# Design review: a minibinder for a halobacterial output domain

The target is a halobacterial output domain-containing protein from Natrialbaceae.

Target sequence: MTELSDGTGDDVIRRQLNPERDDPASQLAEVVADLTDDEPLNLTPVYGCIDTLIADLFSSPPPDEADACIAFDYEGYRIRVQQDGTTTLRELSA

Starting binder sequence: PNNPPVFLVRARPPEAPEKPLNAVFRDEASARRRADLARREGLTVEFRRIPTRFRDEIERFMSR

A model of the two together, with the target as the first chain:
């Protein structure tokens, strides 16, 4: 029982969101647009509830020991955002 | 010195319930705060307490 981290890096894309900005949905759309060589306006808008929940995580972070992580699917990627803005994306297989 | 639980929150937007937001916290108060926030945003919320040793169940929850 080892290596339970999901860090098998071949399919995992790592990006850093800026928790000091108040626009996590825009940051996510920019990241995905860059990965897909598209423009943010051509992507599905991030749901406002996701934006609100991630913004709250950044602006009122839990204690460090909470190790908070939010996961959701967006534009064909499975995205995990940690409370320090560390973000991983994994391309979903259809 | 037990298997302390993790606290899982799944929030489903009513317009896209197949695309939930899943969150995990080691702190119950933090998880409940986010569950309450999601409910105020109109999401359907599931709250789970799972001991950490059930790692596969936690990963399945976080992976949908």
């Amino acid at each position: 029982m080892t290596e339970l981290s999901d860090g098998t890096g071949d399919d995992v894309i790592r990006r850093q969101l800026n928790p000091e900005r108040d626009d996590p949905a825009s940051q996510l759309a920019e990241v995905v647009a860059d990965l897909t060589d598209d423009e943010p306006l051509n992507l599905t808008p991030v749901y406002g509830c996701i934006d609100t929940l991630i913004a709250d995580l950044f602006s009122s972070p839990p204690p460090d020991e909470a190790d908070a992580c939010i996961a959701f699917d967006y534009e064909g990627y499975r995205i995990r955002v940690q409370q320090d803005g560390t973000t991983t994306l994994r391309e979903l297989s259809a | 010195p037990n298997n302390p639980p993790v606290f899982l929150v799944r929030a489903r937007p009513p317009e896209a319930p197949e695309k939930p937001l899943n969150a995990v916290f080691r702190d119950e108060a933090s998880a409940r705060r986010r569950a309450d926030l999601a409910r105020r945003e109109g999401l359907t919320v599931e709250f789970r307490r799972i001991p950490t040793r059930f790692r596969d169940e936690i990963e399945r929850f976080m992976s949908r």

Every structure and binding outcome described here is a computational prediction, not a measurement.

## Round 1: R26V/R55W/R64E

Binder loop residue R26 lies against target E65 and A66, forming a backbone hydrogen bond with A66 and a salt bridge with D67. Binder R55 only grazes target M1, and binder R64 has no consistent contact.

The variant is a far poorer predicted binder, so the starting design remains the running best. No reliable binding arrangement emerges. Removing three arginines changes the binder's charge considerably, and a β-branched valine might disturb the loop, but these effects cannot be separated.

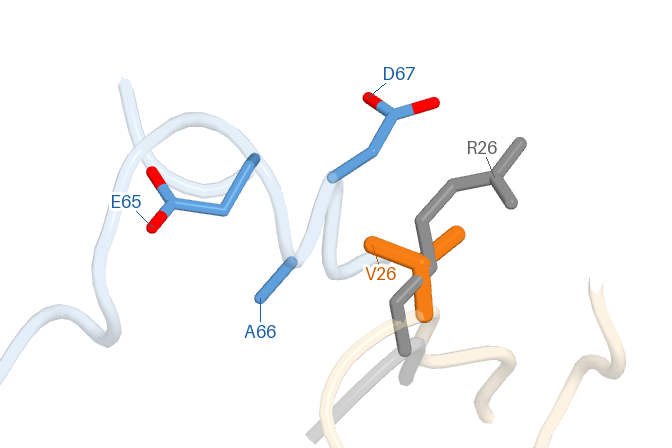
R26V beside target E65, A66 and D67, with the old side chain in gray, the new one in orange and target residues in blue. In every panel, a dashed line is a polar contact in that particular model; the description keeps to bonds found in a majority of the models.

## Round 2: V24R

V24, on the binder's second strand, hydrogen-bonds through its backbone to target C69 and also rests against that residue.

The substitution is predicted to be beneficial, and the variant becomes the running best. R24 keeps the strand pairing and reaches target D67, forming a salt bridge and a hydrogen bond to its backbone. A polar side chain may suit this spot beside an acidic loop better than valine does, although this comparison does not show that the charge itself is needed.

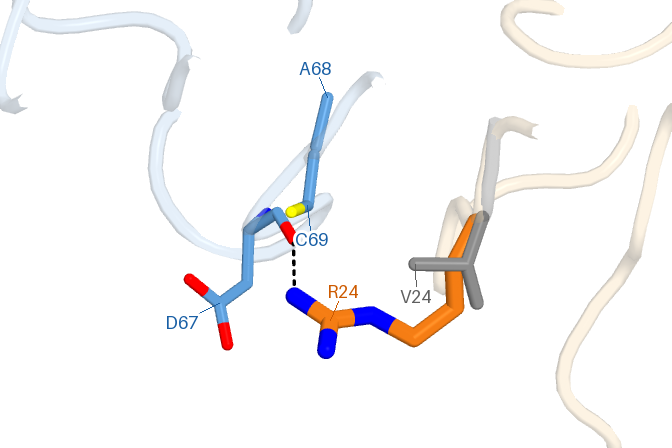
V24R with target D67, A68 and C69.

## Round 3: A16I/R24I/E41A

Binder A16 touches target Y47 from a loop, R24 engages target D67 and C69, and E41 on the first helix leans on target T52.

Predicted affinity is much lower, and the substitutions are dropped. I16 still meets Y47, while I24 keeps the backbone bond and packs against C69 but loses D67. A41 has no lasting contact. Binder R34 and M62 also lose their packing on target L57 and C69, respectively. The cost may be spread over several of these changes.

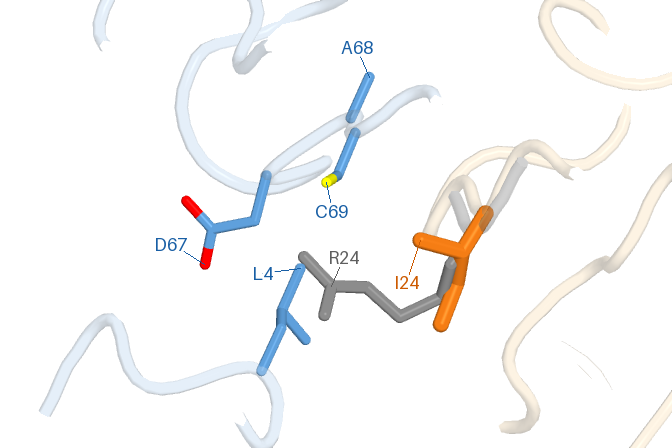
R24I among target L4, D67, A68 and C69.

## Round 4: D27I/R34F

Binder loop residue D27 sits against target A66. R34, on the binder's first helix, forms a salt bridge with target D56, hydrogen-bonds to the backbones of D56 and S60, and touches L57.

Together the substitutions are predicted to stabilize the complex, and both enter the running best. I27 spreads across target P63, E65 and A66, F34 settles against target L53 and I70, and binder A38 gains contact with L53. Binder S30 and R33 lose their respective contacts with target P62 and S60.

Burying nonpolar surface probably outweighs the lost polar bonds, which must compete with water, though neither substitution can be credited alone.

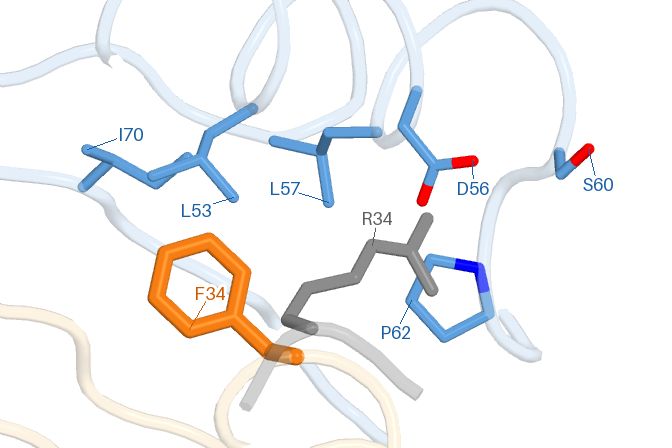
R34F with target L53, D56, L57, S60, P62 and I70.

## Round 5: P1S/R26L/L43A

All three positions lie in binder loops. P1 has no regular partner, R26 contacts target A66 and forms a salt bridge with D67, and L43 touches target C49.

This combination is computed to be favorable and is carried forward as the running best. L26 gives up the salt bridge but retains the backbone bond to A66 and the packing on A66 and D67. Neither S1 nor A43 holds a contact, yet binder P13, E15 and E41 now reach target I50, Y47 and C49, respectively. A smaller residue at 43 may let its neighbors settle closer, but that effect is not isolated.

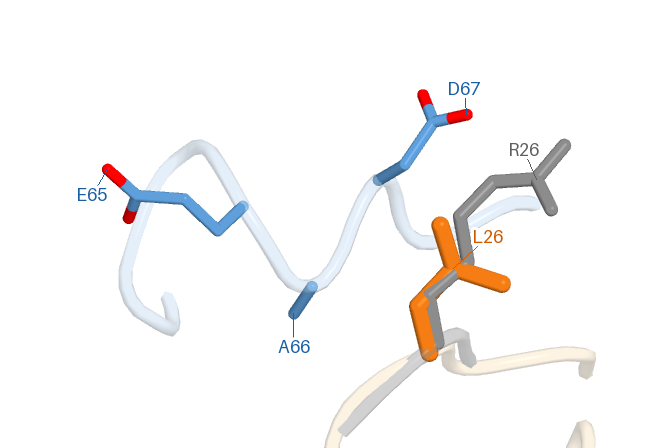
R26L next to target E65, A66 and D67.

## Round 6: F25T/R33T/S63Q

On the binder, strand residue F25 covers target A68, and helix residue R33 forms a salt bridge with target D56. S63, on the second helix, hydrogen-bonds to target R80 and, through its backbone, to R78.

The set is predicted to be strongly deleterious, and the running best stands. The variant cannot be placed on the target with confidence. Losing the large F25 ring could weaken both the interface and the binder's own packing, although the other substitutions may contribute.

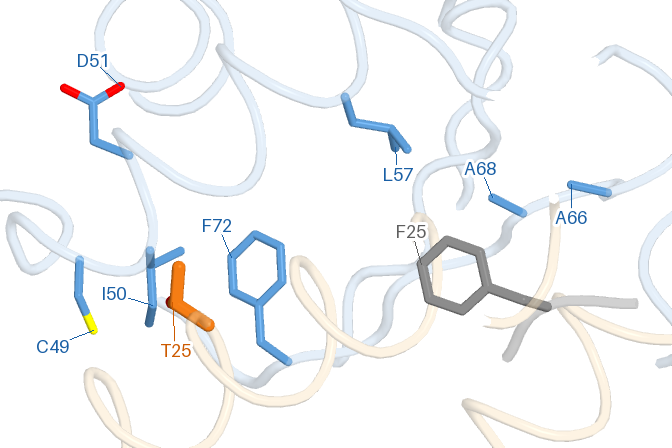
F25T overlaid on the running best's pose, near target residues including L57, A66 and A68.

## Round 7: A11R/K19Q/R33E

A11, on the binder's first strand, just brushes target L53, and binder loop residue K19 lightly touches target Y47 and I50. Binder R33 pairs with target D56.

The result is a poorer predicted binder and is not kept. R11 lies against L53, and Q19 packs and hydrogen-bonds with Y47, but E33 has no steady partner. Binder P13, E15 and L37 also lose contact with target I50, Y47 and D56, respectively. Repulsion between E33 and D56 is one plausible cost, and a charge beside nonpolar L53 is another.

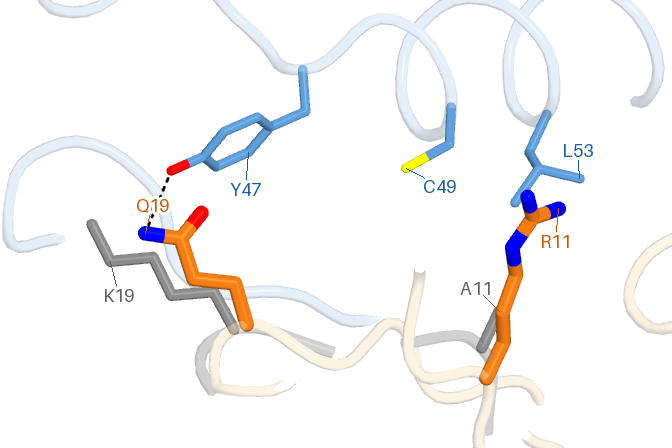
K19Q and A11R with target Y47, C49 and L53.

## Round 8: R24T

Binder R24 holds target D67 through a salt bridge and a hydrogen bond, while its backbone pairs with target C69.

The substitution is predicted to be neutral, so the running best keeps arginine. T24 retains only the backbone bond, which suggests that the D67 contacts are dispensable in this background. Threonine resembles valine in shape, so polarity may matter more here than charge, though the binder has also changed elsewhere since round 2.

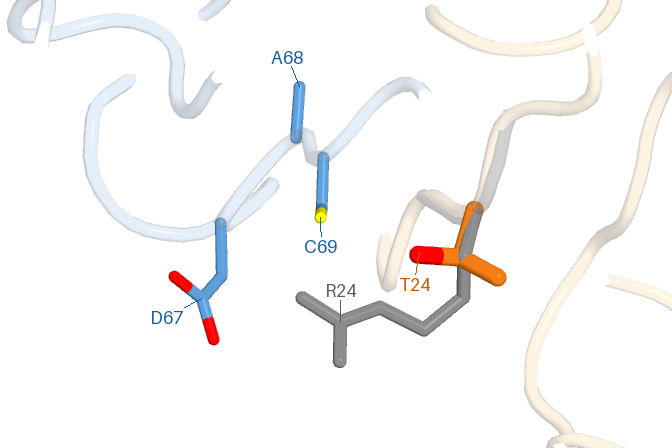
R24T alongside target D67, A68 and C69.

## Round 9: R33Q

Binder R33, the first-helix residue that forms a salt bridge with target D56, is now changed alone.

Predicted affinity is about the same, and the running best is unchanged. Q33 makes no persistent contact, so the salt bridge appears to contribute little. Its loss alone is therefore unlikely to explain rounds 6 and 7, although a negative charge at this position could still be costly.

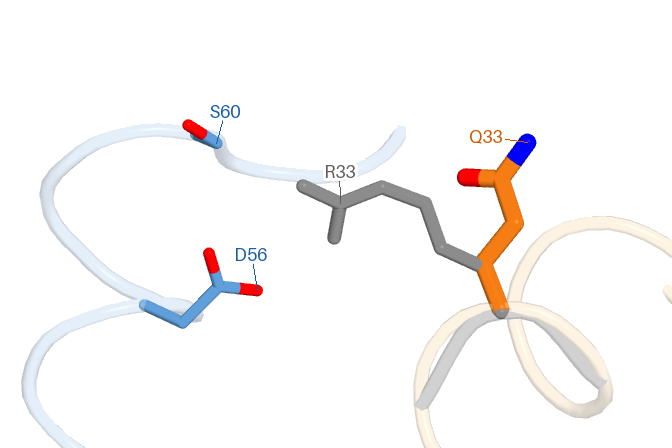
R33Q near target D56 and S60.

## Round 10: F7W/R64Q

Neither F7, on the binder's first strand, nor R64, at its C-terminus, touches the target consistently.

The pair is computed to make little difference and is not adopted. W7 and Q64 likewise stay out of the interface, which probably explains the tolerance.

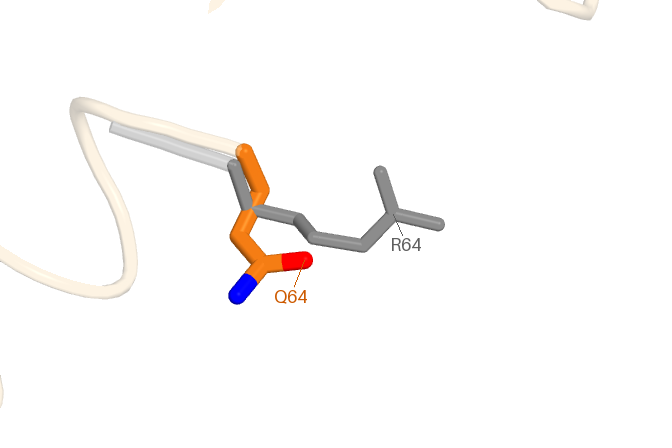
R64Q, with no target residue close enough to draw.

## Round 11: A23M

Binder A23 rests on target I70, between two strand residues that hydrogen-bond to the target's backbone.

Methionine is predicted to destabilize the complex severely, so the running best retains alanine. M23 reaches both I70 and target F72, but the binder shifts. Its P13, A16 and F34 lose contact with target I50, Y47 and I70, respectively. The space probably fits only a small side chain, so the added contact comes at the expense of the surrounding fit.

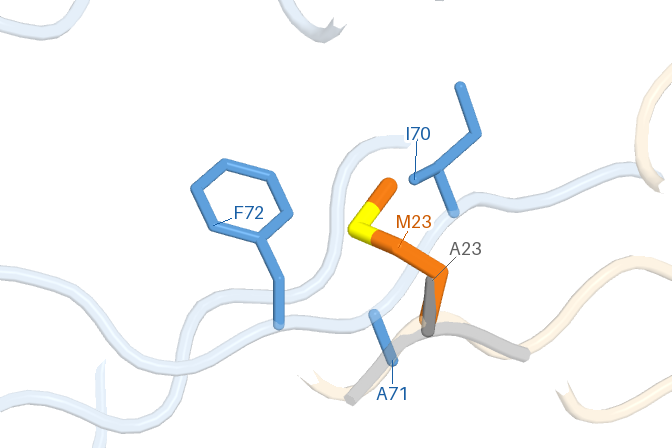
A23M with target I70, A71 and F72, the old binder overlaid on the variant's pose.

## Round 12: L21D/A23I/S30G

L21, on the binder's second strand, nestles among target I50, L53, I70 and F72. Binder A23 also meets I70, while S30 on the first helix only skims target P62, P63 and A66.

This variant is computed to be highly unfavorable and is set aside. It has no dependable pose from which to read contacts. Aspartate would put a charge in a hydrophobic patch, isoleucine may crowd position 23 as methionine seems to, and glycine can weaken a helix. Any of these could contribute.

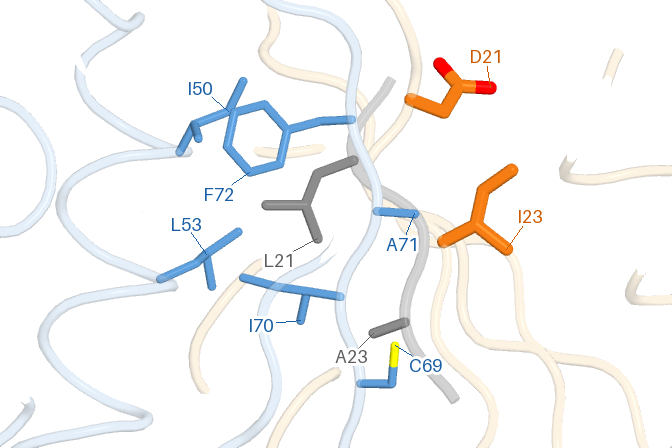
L21D and A23I overlaid on the running best's pose, with target I50, L53 and C69 through F72.

## Round 13: P14V/R24P/A38G

Binder loop residue P14 grazes target C49, R24 bonds to target D67 and C69, and A38 on the first helix touches target L53.

Predicted affinity falls sharply, leaving the running best in place. P24 lies against C69 without the backbone bond or the D67 contacts, V14 has no stable contact, and G38 scarcely reaches L53. Binder P13, E59 and M62 also lose their links to target I50, R80 and C69, respectively.

Proline has no backbone NH to donate. Since threonine keeps the backbone bond and is tolerated, broken strand pairing is a likely cause, though proline is not tested alone.

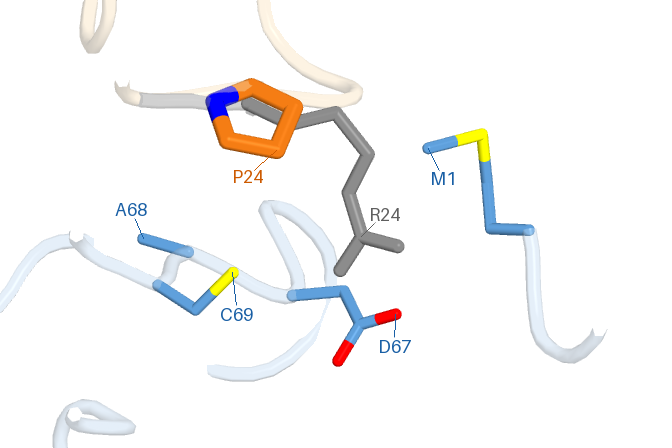
R24P with target M1, D67, A68 and C69.

## Round 14: L21R

This substitution changes only binder L21, which contacts the target's I50, L53, I70 and F72.

The variant is a much poorer predicted binder, and leucine stays in the running best. No trustworthy model of the complex results. Arginine is long and costly to strip of water, so it probably cannot occupy this nonpolar site. The aspartate variant in round 12 is consistent with the site rejecting either charge.

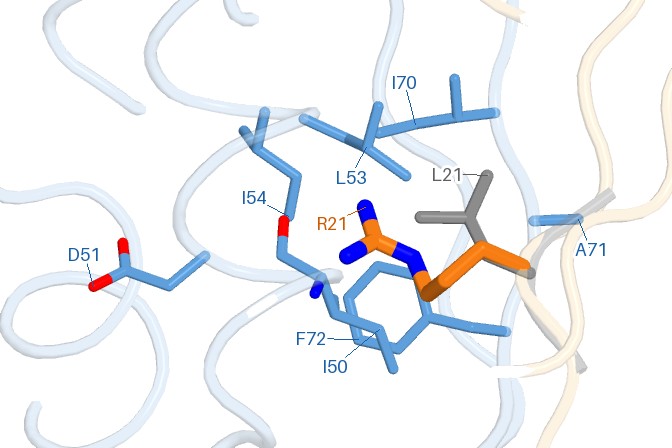
L21R overlaid on the running best's pose, among target residues including I50, L53, I70 and F72.

## Round 15: P13S/E41R/S63F

Binder P13 rests on target C49 and I50, and binder E41 on target C49 and T52. On the binder's second helix, S63 hydrogen-bonds to target R78 and R80.

The combination is predicted to be deleterious and is not retained. S13 keeps only a faint contact with C49. R41 stays on T52 and trades C49 for a salt bridge with target D56, while F63 packs against target A71, R78 and R80 without the hydrogen bonds. The new contacts apparently fail to repay the lost ones, but no single substitution can be blamed.

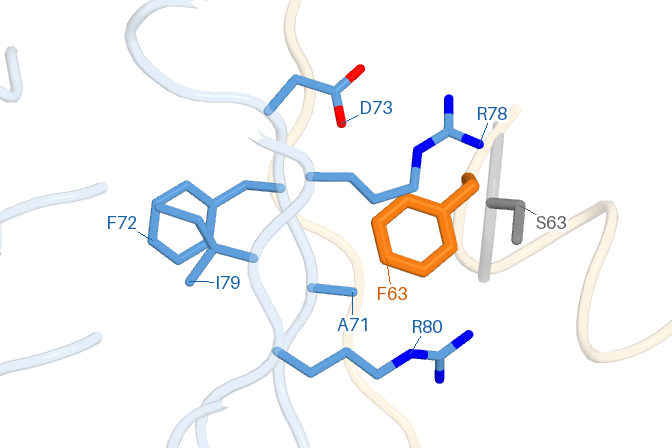
S63F near target A71, F72, D73, R78, I79 and R80.

## Round 16: E59N

E59, on the binder's second helix, forms a salt bridge with target R80.

Asparagine is predicted to be roughly neutral, and the running best keeps glutamate. N59 loses the salt bridge and touches target L4 instead. Either the ion pair is worth little or the new contact offsets its loss.

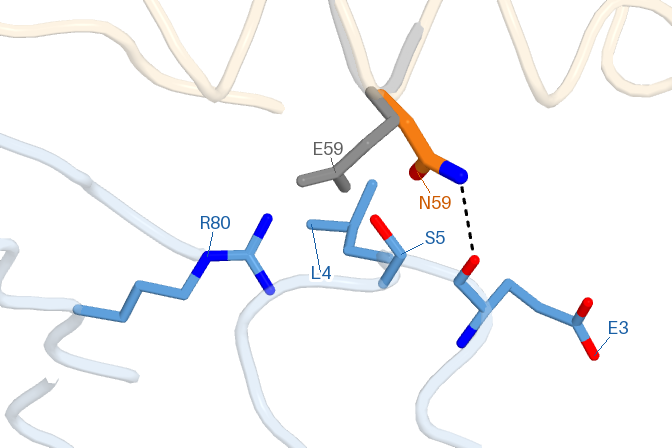
E59N with target E3, L4, S5 and R80.

## The best design and what the predictions favor

The best design comes from round 5. It carries P1S/V24R/R26L/D27I/R34F/L43A and is a far better predicted binder than the starting design.

Final binder sequence: SNNPPVFLVRARPPEAPEKPLNARFLIEASARRFADLARREGATVEFRRIPTRFRDEIERFMSR

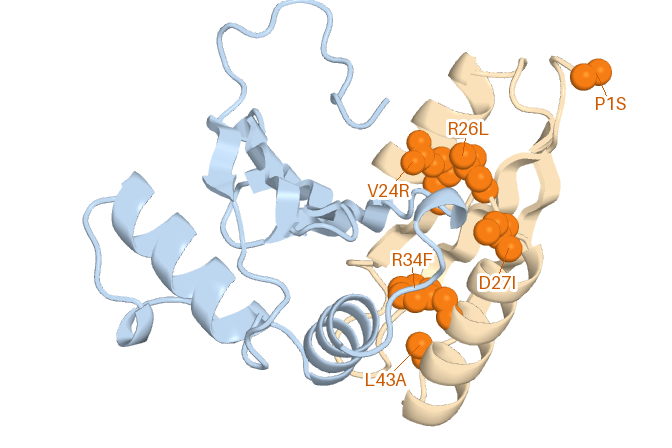
The final complex, with the target in pale blue, the binder in pale orange and side chains that differ from the start as orange spheres.

The predictions favor a binder that pairs a strand with the target and covers the neighboring hydrophobic surface. The backbones of binder N22, R24 and L26 bond to target A71, C69 and A66, respectively. The clearest side-chain preferences are a hydrophobic residue such as leucine at binder position 21, facing target I50, L53, I70 and F72, and a small one such as alanine at binder position 23. Position 24 accepts arginine or threonine.

Evidence from combined substitutions also favors nonpolar L26, I27 and F34 on the binder and a small residue at 43. It supports keeping binder P13, F25, A38, E41 and the hydrogen-bonding S63, though their individual contributions are unresolved. The salt bridges from binder positions 24, 33 and 59 can each be given up with little predicted change.

The predictions argue against charge at binder position 21 and bulk at 23 and, less directly, against proline at 24 or an acidic residue facing target D56. Overall, they favor intact strand pairing and a close nonpolar fit over additional salt bridges.